The binder, a nanobody, covers a largely helical surface of the transcription antitermination protein NusB from Bacillota, where aromatic and aliphatic side chains lie among charged ones.

Target sequence: MSRRIARDSAYKLIFEYLFRKERDGFTLDIVCADSNITQADKNYIQTVYDGVIDHFDELVELISSCTTGFNPERIFRPDLAALLLAAYEMKYMDDIPMPVSVSEVLELVKSYSTEKSAAFVNGVLAGVYKKLEA

Starting nanobody: EVQLVESGGGLVQPGGSLRLSCAASGRTSSIFLMGWFRQAPGQEREFVALILWRTGGTDYSDSAKGRFTISRDNAKNTVYLQMNSLKPEDTGVYFCAASELSLLGFKYWGQGTQVTVSS

Here is the predicted structure of the unmutated complex.
């Protein structure tokens, strides 16, 4: 299943975006030129990357509402990238069950971060899930 | 394939400084992200710092912020970790790691270099 690789790529692109808060087509062009990535996965990566950027303030507000004392400008960026990806999937991608978005993103966090990060991300996404369930 | 070789570890007094180096070789054009991790005896490996290979963006663990600086020299395919104000709790084996955009997680790891902070 290549969706995990595609989600990992989208995560890295979102992570890169967080440093300058500007679209940078260079890395995305490399992904889209990779013949080992299916067109469906390229479409997923593009959709999620553009969607997170287009809805950035809204997604940050949603995430912030599910945590306390939180400053999105000072958060560990790998954690914020994970939260943004999952929140976007949960809110805008009806073909992905929300529990799947949560579980897959937690696996990403474990690959790039720590158990403390995974616990933090899980707690925030549980709040997002409850807000979106209605 | 990417190979990573760390160097620059050693014994240092509390309050001292060390600069670690991580030389990358092989297919280094595929590197997206470089990082430093450390592991103390009996502890889990923990994240220290990361740097975006192409653009130079950095992030740090709470324990490293304000004391450690990650940097890169792309002409030498080398990443550095400048460690200042070292404390005994910074003691451990420091590993360099690299990820590629199209592969899951950090796939490439160095052998580690020992840092010991004691009087």
């Amino acid at each position: 299943m290549s969706r995990r690789i595609a989600r990992d790529s989208a995560y890295k692109l979102i992570f890169e975006y967080l440093f300058r808060k500007e679209r940078d087509g260079f890395t995305l062009d490399i992904v889209c030129a990779d013949s080992n990535i299916t067109q469906a996965d390229k479409n997923y990566i593009q959709t999620v990357y553009d969607g997170v950027i287009d809805h950035f303030d809204e997604l940050v507000e949603l995430i912030s509402s599910c945590t306390t004392g939180f400053n999105p400008e000072r958060i560990f960026r790998p954690d914020l990238a994970a939260l943004l990806l999952a929140a976007y999937e949960m809110k805008y991608m009806d073909d992905i069950p929300m529990p799947v978005s949560v579980s897959e993103v937690l696996e990403l966090v474990k690959s790039y971060s720590t158990e403390k990060s995974a616990a933090f991300v899980n707690g925030v996404l549980a709040g997002v899930y409850k807000k979106l369930e209605a | 394939e990417v190979q990573l070789v760390e160097s620059g570890g050693g014994l240092v007094q509390p309050g001292g400084s060390l600069r670690l180096s991580c030389a990358a070789s092989g297919r280094t054009s595929s590197i997206f992200l470089m990082g430093w991790f450390r592991q103390a005896p009996g502890q889990e490996r923990e994240f220290v710092a990361l740097i975006l290979w192409r653009t130079g963006g950095t992030d740090y663990s709470d324990s490293a912020k304000g004391r450690f600086t990650i940097s890169r020299d792309n002409a030498k395919n080398t990443v550095y970790l400048q460690m200042n104000s070292l404390k005994p709790e910074d003691t451990g084996v420091y590993f360099c790691a690299a990820s590629e955009l199209s592969l899951l997680g950090f796939k490439y790891w160095g052998q580690g270099t020992q840092v010991t902070v004691s009087s």

Every structure here, and every gain, loss or tie, is a computational estimate rather than a measurement. Residues are numbered sequentially along each chain, not by an antibody scheme, and all substitutions are in the binder.

What does L52F do in CDR2, where the leucine rests against target F15, E16 and F19?

Result: The mutant scores far below the starting design, and no reliable complex is predicted. The phenyl ring may be too bulky for the space that leucine fills.

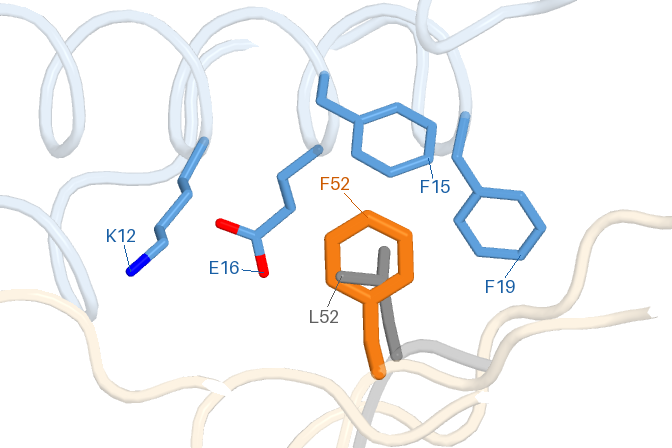
L52F beside target K12, F15, E16 and F19, with the old side chain gray, the new one orange and the target's residues blue. Here and below, any dashes link polar atoms that lie close in one sampled model; the text goes by what most predictions agree on, which may be fewer bonds.

In CDR1, binder F32 lies against target K12, E16 and T27. How does F32M compare?

Result: The modelled interface deteriorates. Methionine still reaches target K12 and E16 but not T27, and the backbone hydrogen bond from binder T58 to target R77 disappears. A broad ring probably covers this patch better than a slender chain.

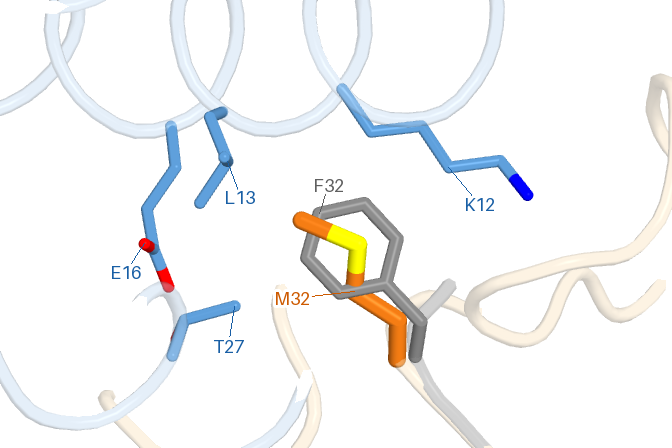
F32M with target K12, L13, E16 and T27.

What happens when T58Y and L101M come together? Binder T58 makes that backbone bond to target R77, while L101, in CDR3, hydrogen-bonds through its backbone to target S9 and K12 and contacts target K12, T27 and V31.

Result: The pair is computed to be about neutral and is not kept. Tyrosine only grazes target F19 and R77, without the hydrogen bond. Methionine retains leucine's contacts and adds packing against target S9 and L13. The effects may cancel, or both may be small.

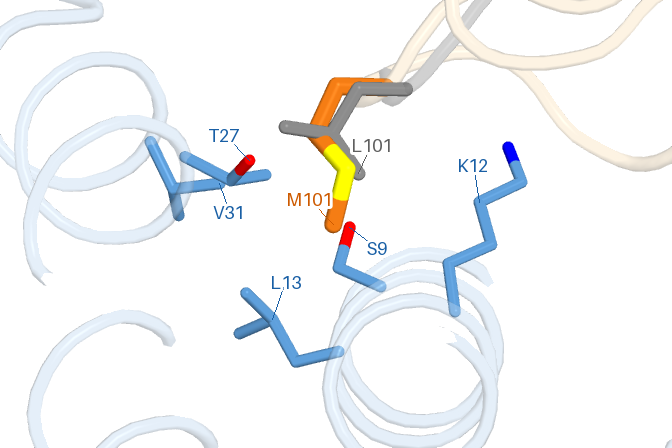
L101M among target S9, K12, L13, T27 and V31.

How does F32D fare alongside S99T? The first replaces the ring on target K12, E16 and T27, and the second enlarges a CDR3 serine that just brushes target K12.

Result: The predicted loss is large, with no dependable placement of the nanobody. Trading the ring for a negative charge near target E16 is a plausible cause, although threonine may contribute.

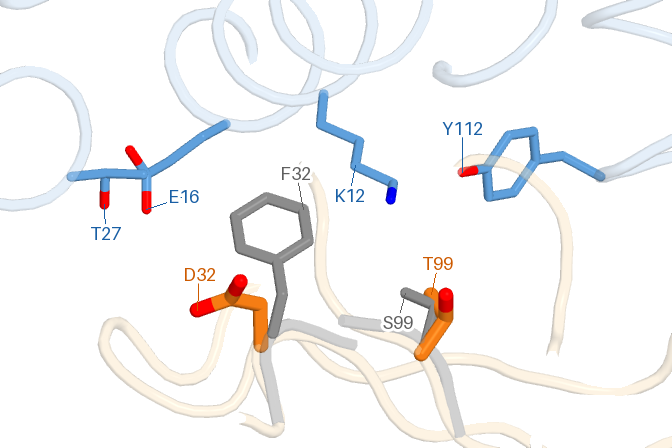
F32D and S99T laid onto the earlier design's pose, with target K12, E16, T27 and Y112.

Binder D59, in CDR2, contacts target F76 and R77, forming a salt bridge with the arginine and a hydrogen bond to its backbone. Binder F106, in CDR3, leans on target Y112. What follows from D59N with F106M?

Result: This mutant scores far below the start, and its binding position is uncertain. Asparagine cannot form a salt bridge and methionine lacks an aromatic ring, so either substitution could be responsible.

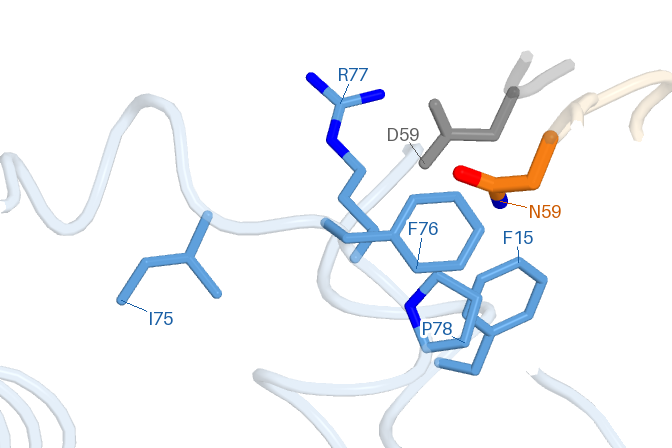
D59N near target F15, F76, R77 and P78.

What is the effect of R54I, at a CDR2 arginine that forms salt bridges with target E16 and D24 and lies along target F26?

Result: The modelled interface deteriorates sharply. Isoleucine makes neither salt bridge and scarcely reaches target F26. A new hydrogen bond from binder S99 to target K12 apparently cannot compensate.

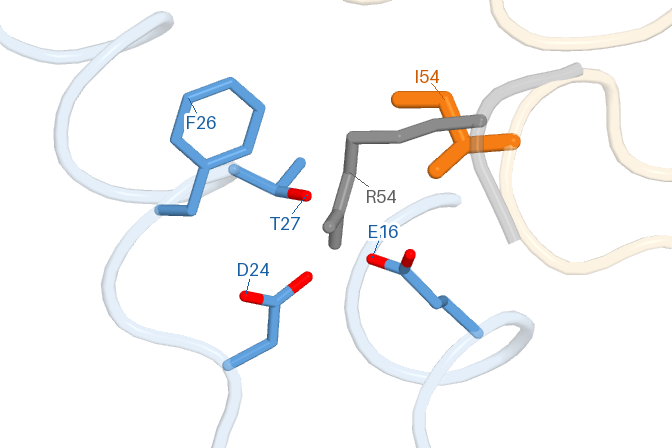
R54I with target E16, D24, F26 and T27.

What if L52F is paired with L50I? Both CDR2 leucines touch target F15, and L52 also meets target E16 and F19.

Result: The combination is computed to be strongly unfavorable and gives no trustworthy complex. L52F behaves the same way alone, so the effect of L50I remains unknown.

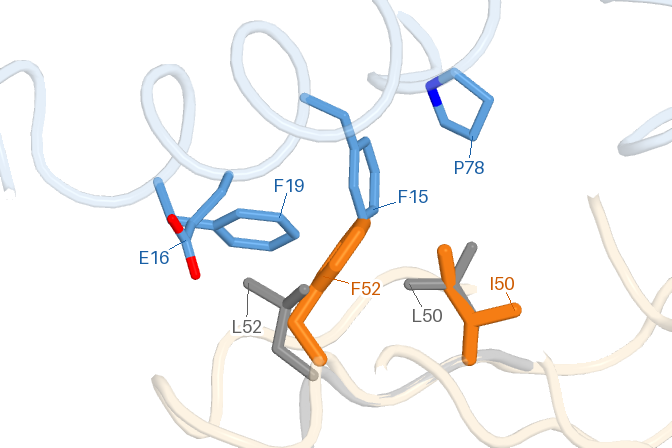
L50I and L52F laid onto the earlier design's pose, with target F15, E16, F19 and P78.

How does the design respond to R54L, which replaces the arginine contacting target E16, D24 and F26?

Result: There is a large predicted loss. Leucine finds no lasting contact, and binder T58 loses its bond to target R77. Both hydrophobic replacements fare badly, suggesting that this acidic patch calls for arginine's charge and reach.

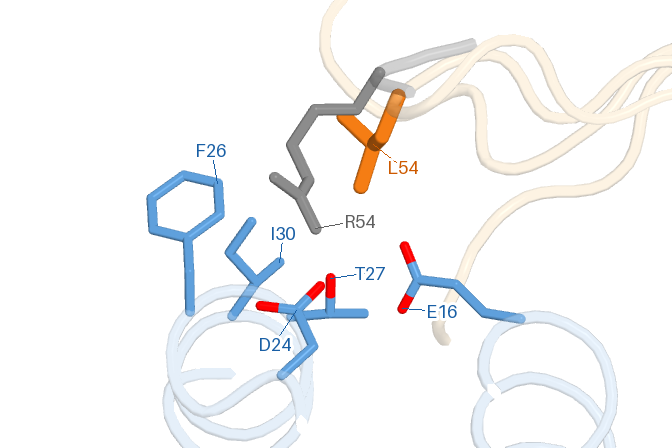
R54L with target E16, D24, F26, T27 and I30.

Binder L50 sits against target F15. What comes of shortening it with L50A?

Result: The mutant scores below the start. Alanine makes no consistent contact, presumably because a methyl group cannot span the distance to the ring.

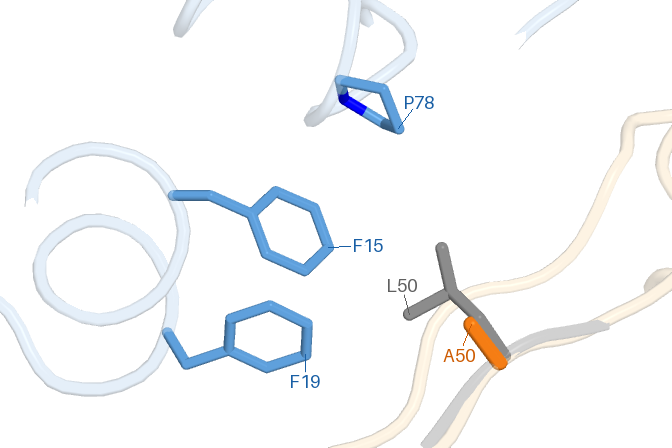
L50A near target F15, F19 and P78.

And L33G, which removes a CDR1 side chain touching target F15 and Y112?

Result: The substitution is computed to be unfavorable. Both contacts vanish, binder L101 loses its packing against target K12, T27 and V31, and binder R54 comes near the like-charged target R20. A side chain here may help seat the neighboring loops.

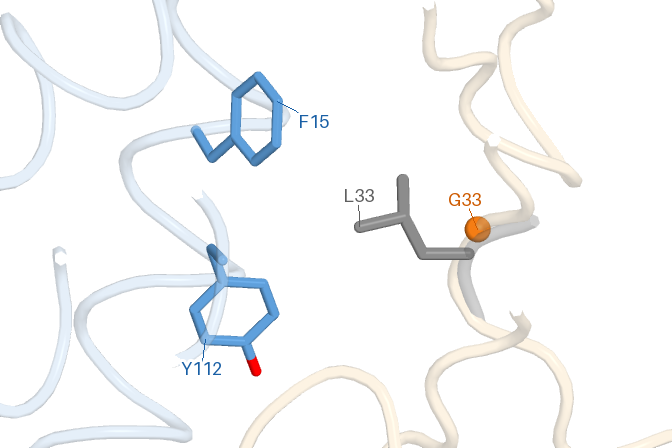
L33G beside target F15 and Y112.

What do L33M and L103G do together? Binder L33 contacts target F15 and Y112, while L103, in CDR3, hydrogen-bonds through its backbone to target K12.

Result: The modelled interface improves, making this the best design so far, and both substitutions carry forward. Each position keeps those contacts. Binder R54 gains a hydrogen bond to target T27, while binder T58 loses its bond to target R77. Added flexibility may ease the fit, but neither substitution can be credited alone.

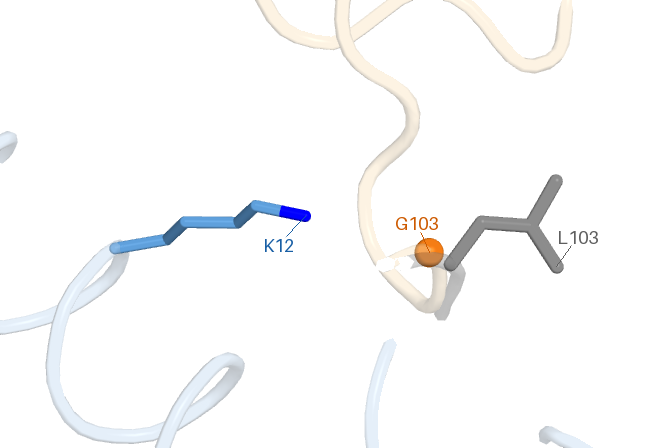
L103G next to target K12.

In this new background, binder F32 contacts target K12, F15 and E16, and binder G103 holds the backbone bond to target K12. Where do F32E and G103S leave the design?

Result: It scores below the best design so far. Serine preserves the bond, while glutamate packs only against target K12 and sits near the negative target E16. Other contacts shift both ways: binder T55 gains packing against target E16, for instance, and binder L104 loses it against target D8. Repulsion is a likely cost, though the substitutions are not separated.

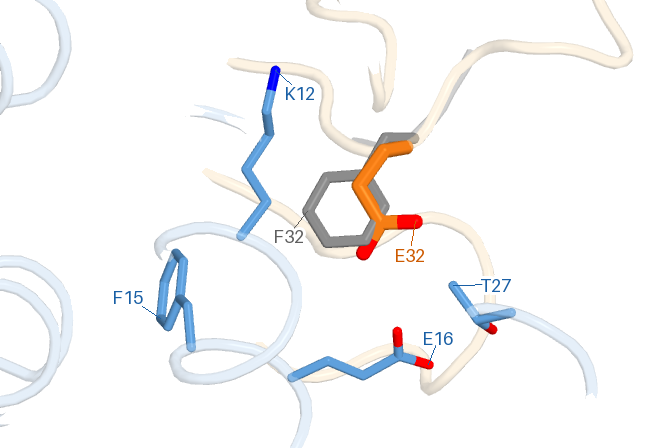
F32E with target K12, F15, E16 and T27.

Binder T58 now only skims target F19 and R77. Does removing its methyl group with T58S matter?

Result: It brings a predicted gain and is kept. Serine touches just as lightly, so local contacts do not explain the outcome. Elsewhere, binder F47 reaches target T114, binder D59 meets target P78, and the backbone of binder G105 bonds to target D8. Binder F32 loses target F15, and binder S102 loses its hydrogen bond to target D34. The nanobody may be settling a little differently.

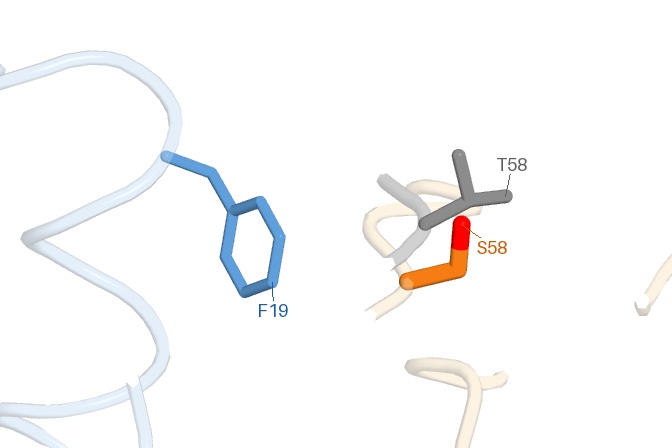
T58S beside target F19.

Next door, binder G57 makes faint contact with target F19. What does G57S change?

Result: The modelled interface deteriorates, so glycine stays. Serine packs against target F19, but the newly gained contacts with target T114 and P78 disappear. A side chain here may nudge the loop out of position.

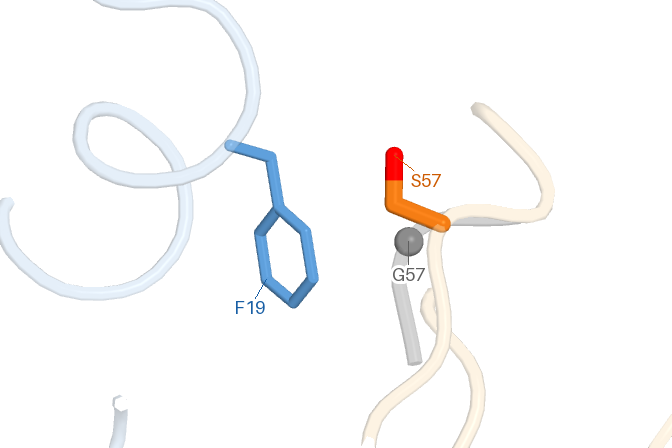
G57S beside target F19.

How does L101P turn out? The leucine currently contacts target K12, T27, I30 and V31, with backbone hydrogen bonds to target S9 and K12.

Result: The mutant scores above the best design so far and replaces it. Proline retains only the bond to target K12 and the packing against target I30, and binder R54 loses its bond to target T27. However, binder S102 regains its bond to target D34 and touches target I37. Proline restricts the backbone and may hold CDR3 in a useful shape.

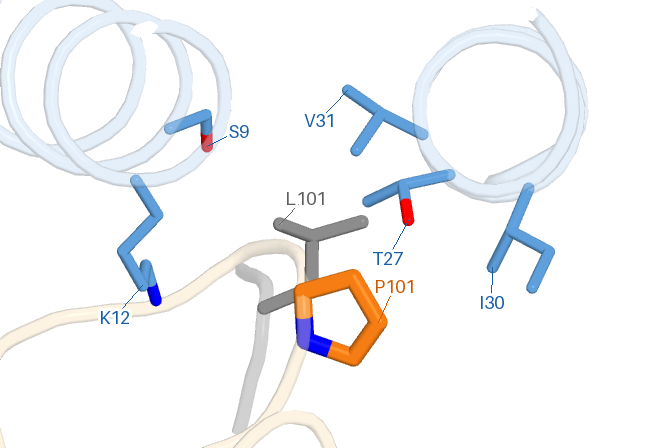
L101P among target S9, K12, T27, I30 and V31.

The best design overall carries L33M, T58S, L101P and L103G. It scores far above the start, and its interface is predicted with confidence.

Final nanobody: EVQLVESGGGLVQPGGSLRLSCAASGRTSSIFMMGWFRQAPGQEREFVALILWRTGGSDYSDSAKGRFTISRDNAKNTVYLQMNSLKPEDTGVYFCAASEPSGLGFKYWGQGTQVTVSS

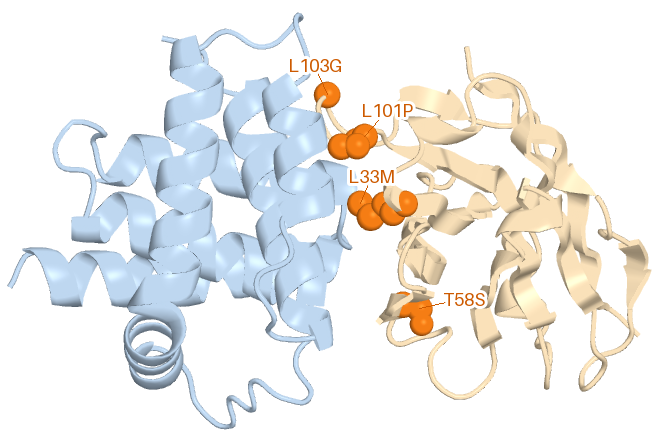
The final complex, with the target pale blue, the binder pale orange and side chains that differ from the start as orange spheres.

The predictions favor a binder that covers target F15, F19 and Y112 with well-sized hydrophobic side chains: methionine at 33, leucines at 50 and 52, and phenylalanine at 106. Beside these, they favor an aromatic ring at 32 and complementary charges, with binder R54 facing target E16 and D24 and binder D59 facing target R77. CDR3 holds target K12 through its backbone and does best with proline at 101 and glycine at 103, the latter introduced together with L33M. Glycine at 57 and serine at 58 suit CDR2.

The modelled losses argue against a ring at 52, truncation at 33 or 50, and aliphatic residues at 54. Less firmly, because the evidence comes from double mutants, they also argue against an acid at 32 near target E16 and against giving up both the charge at 59 and the ring at 106.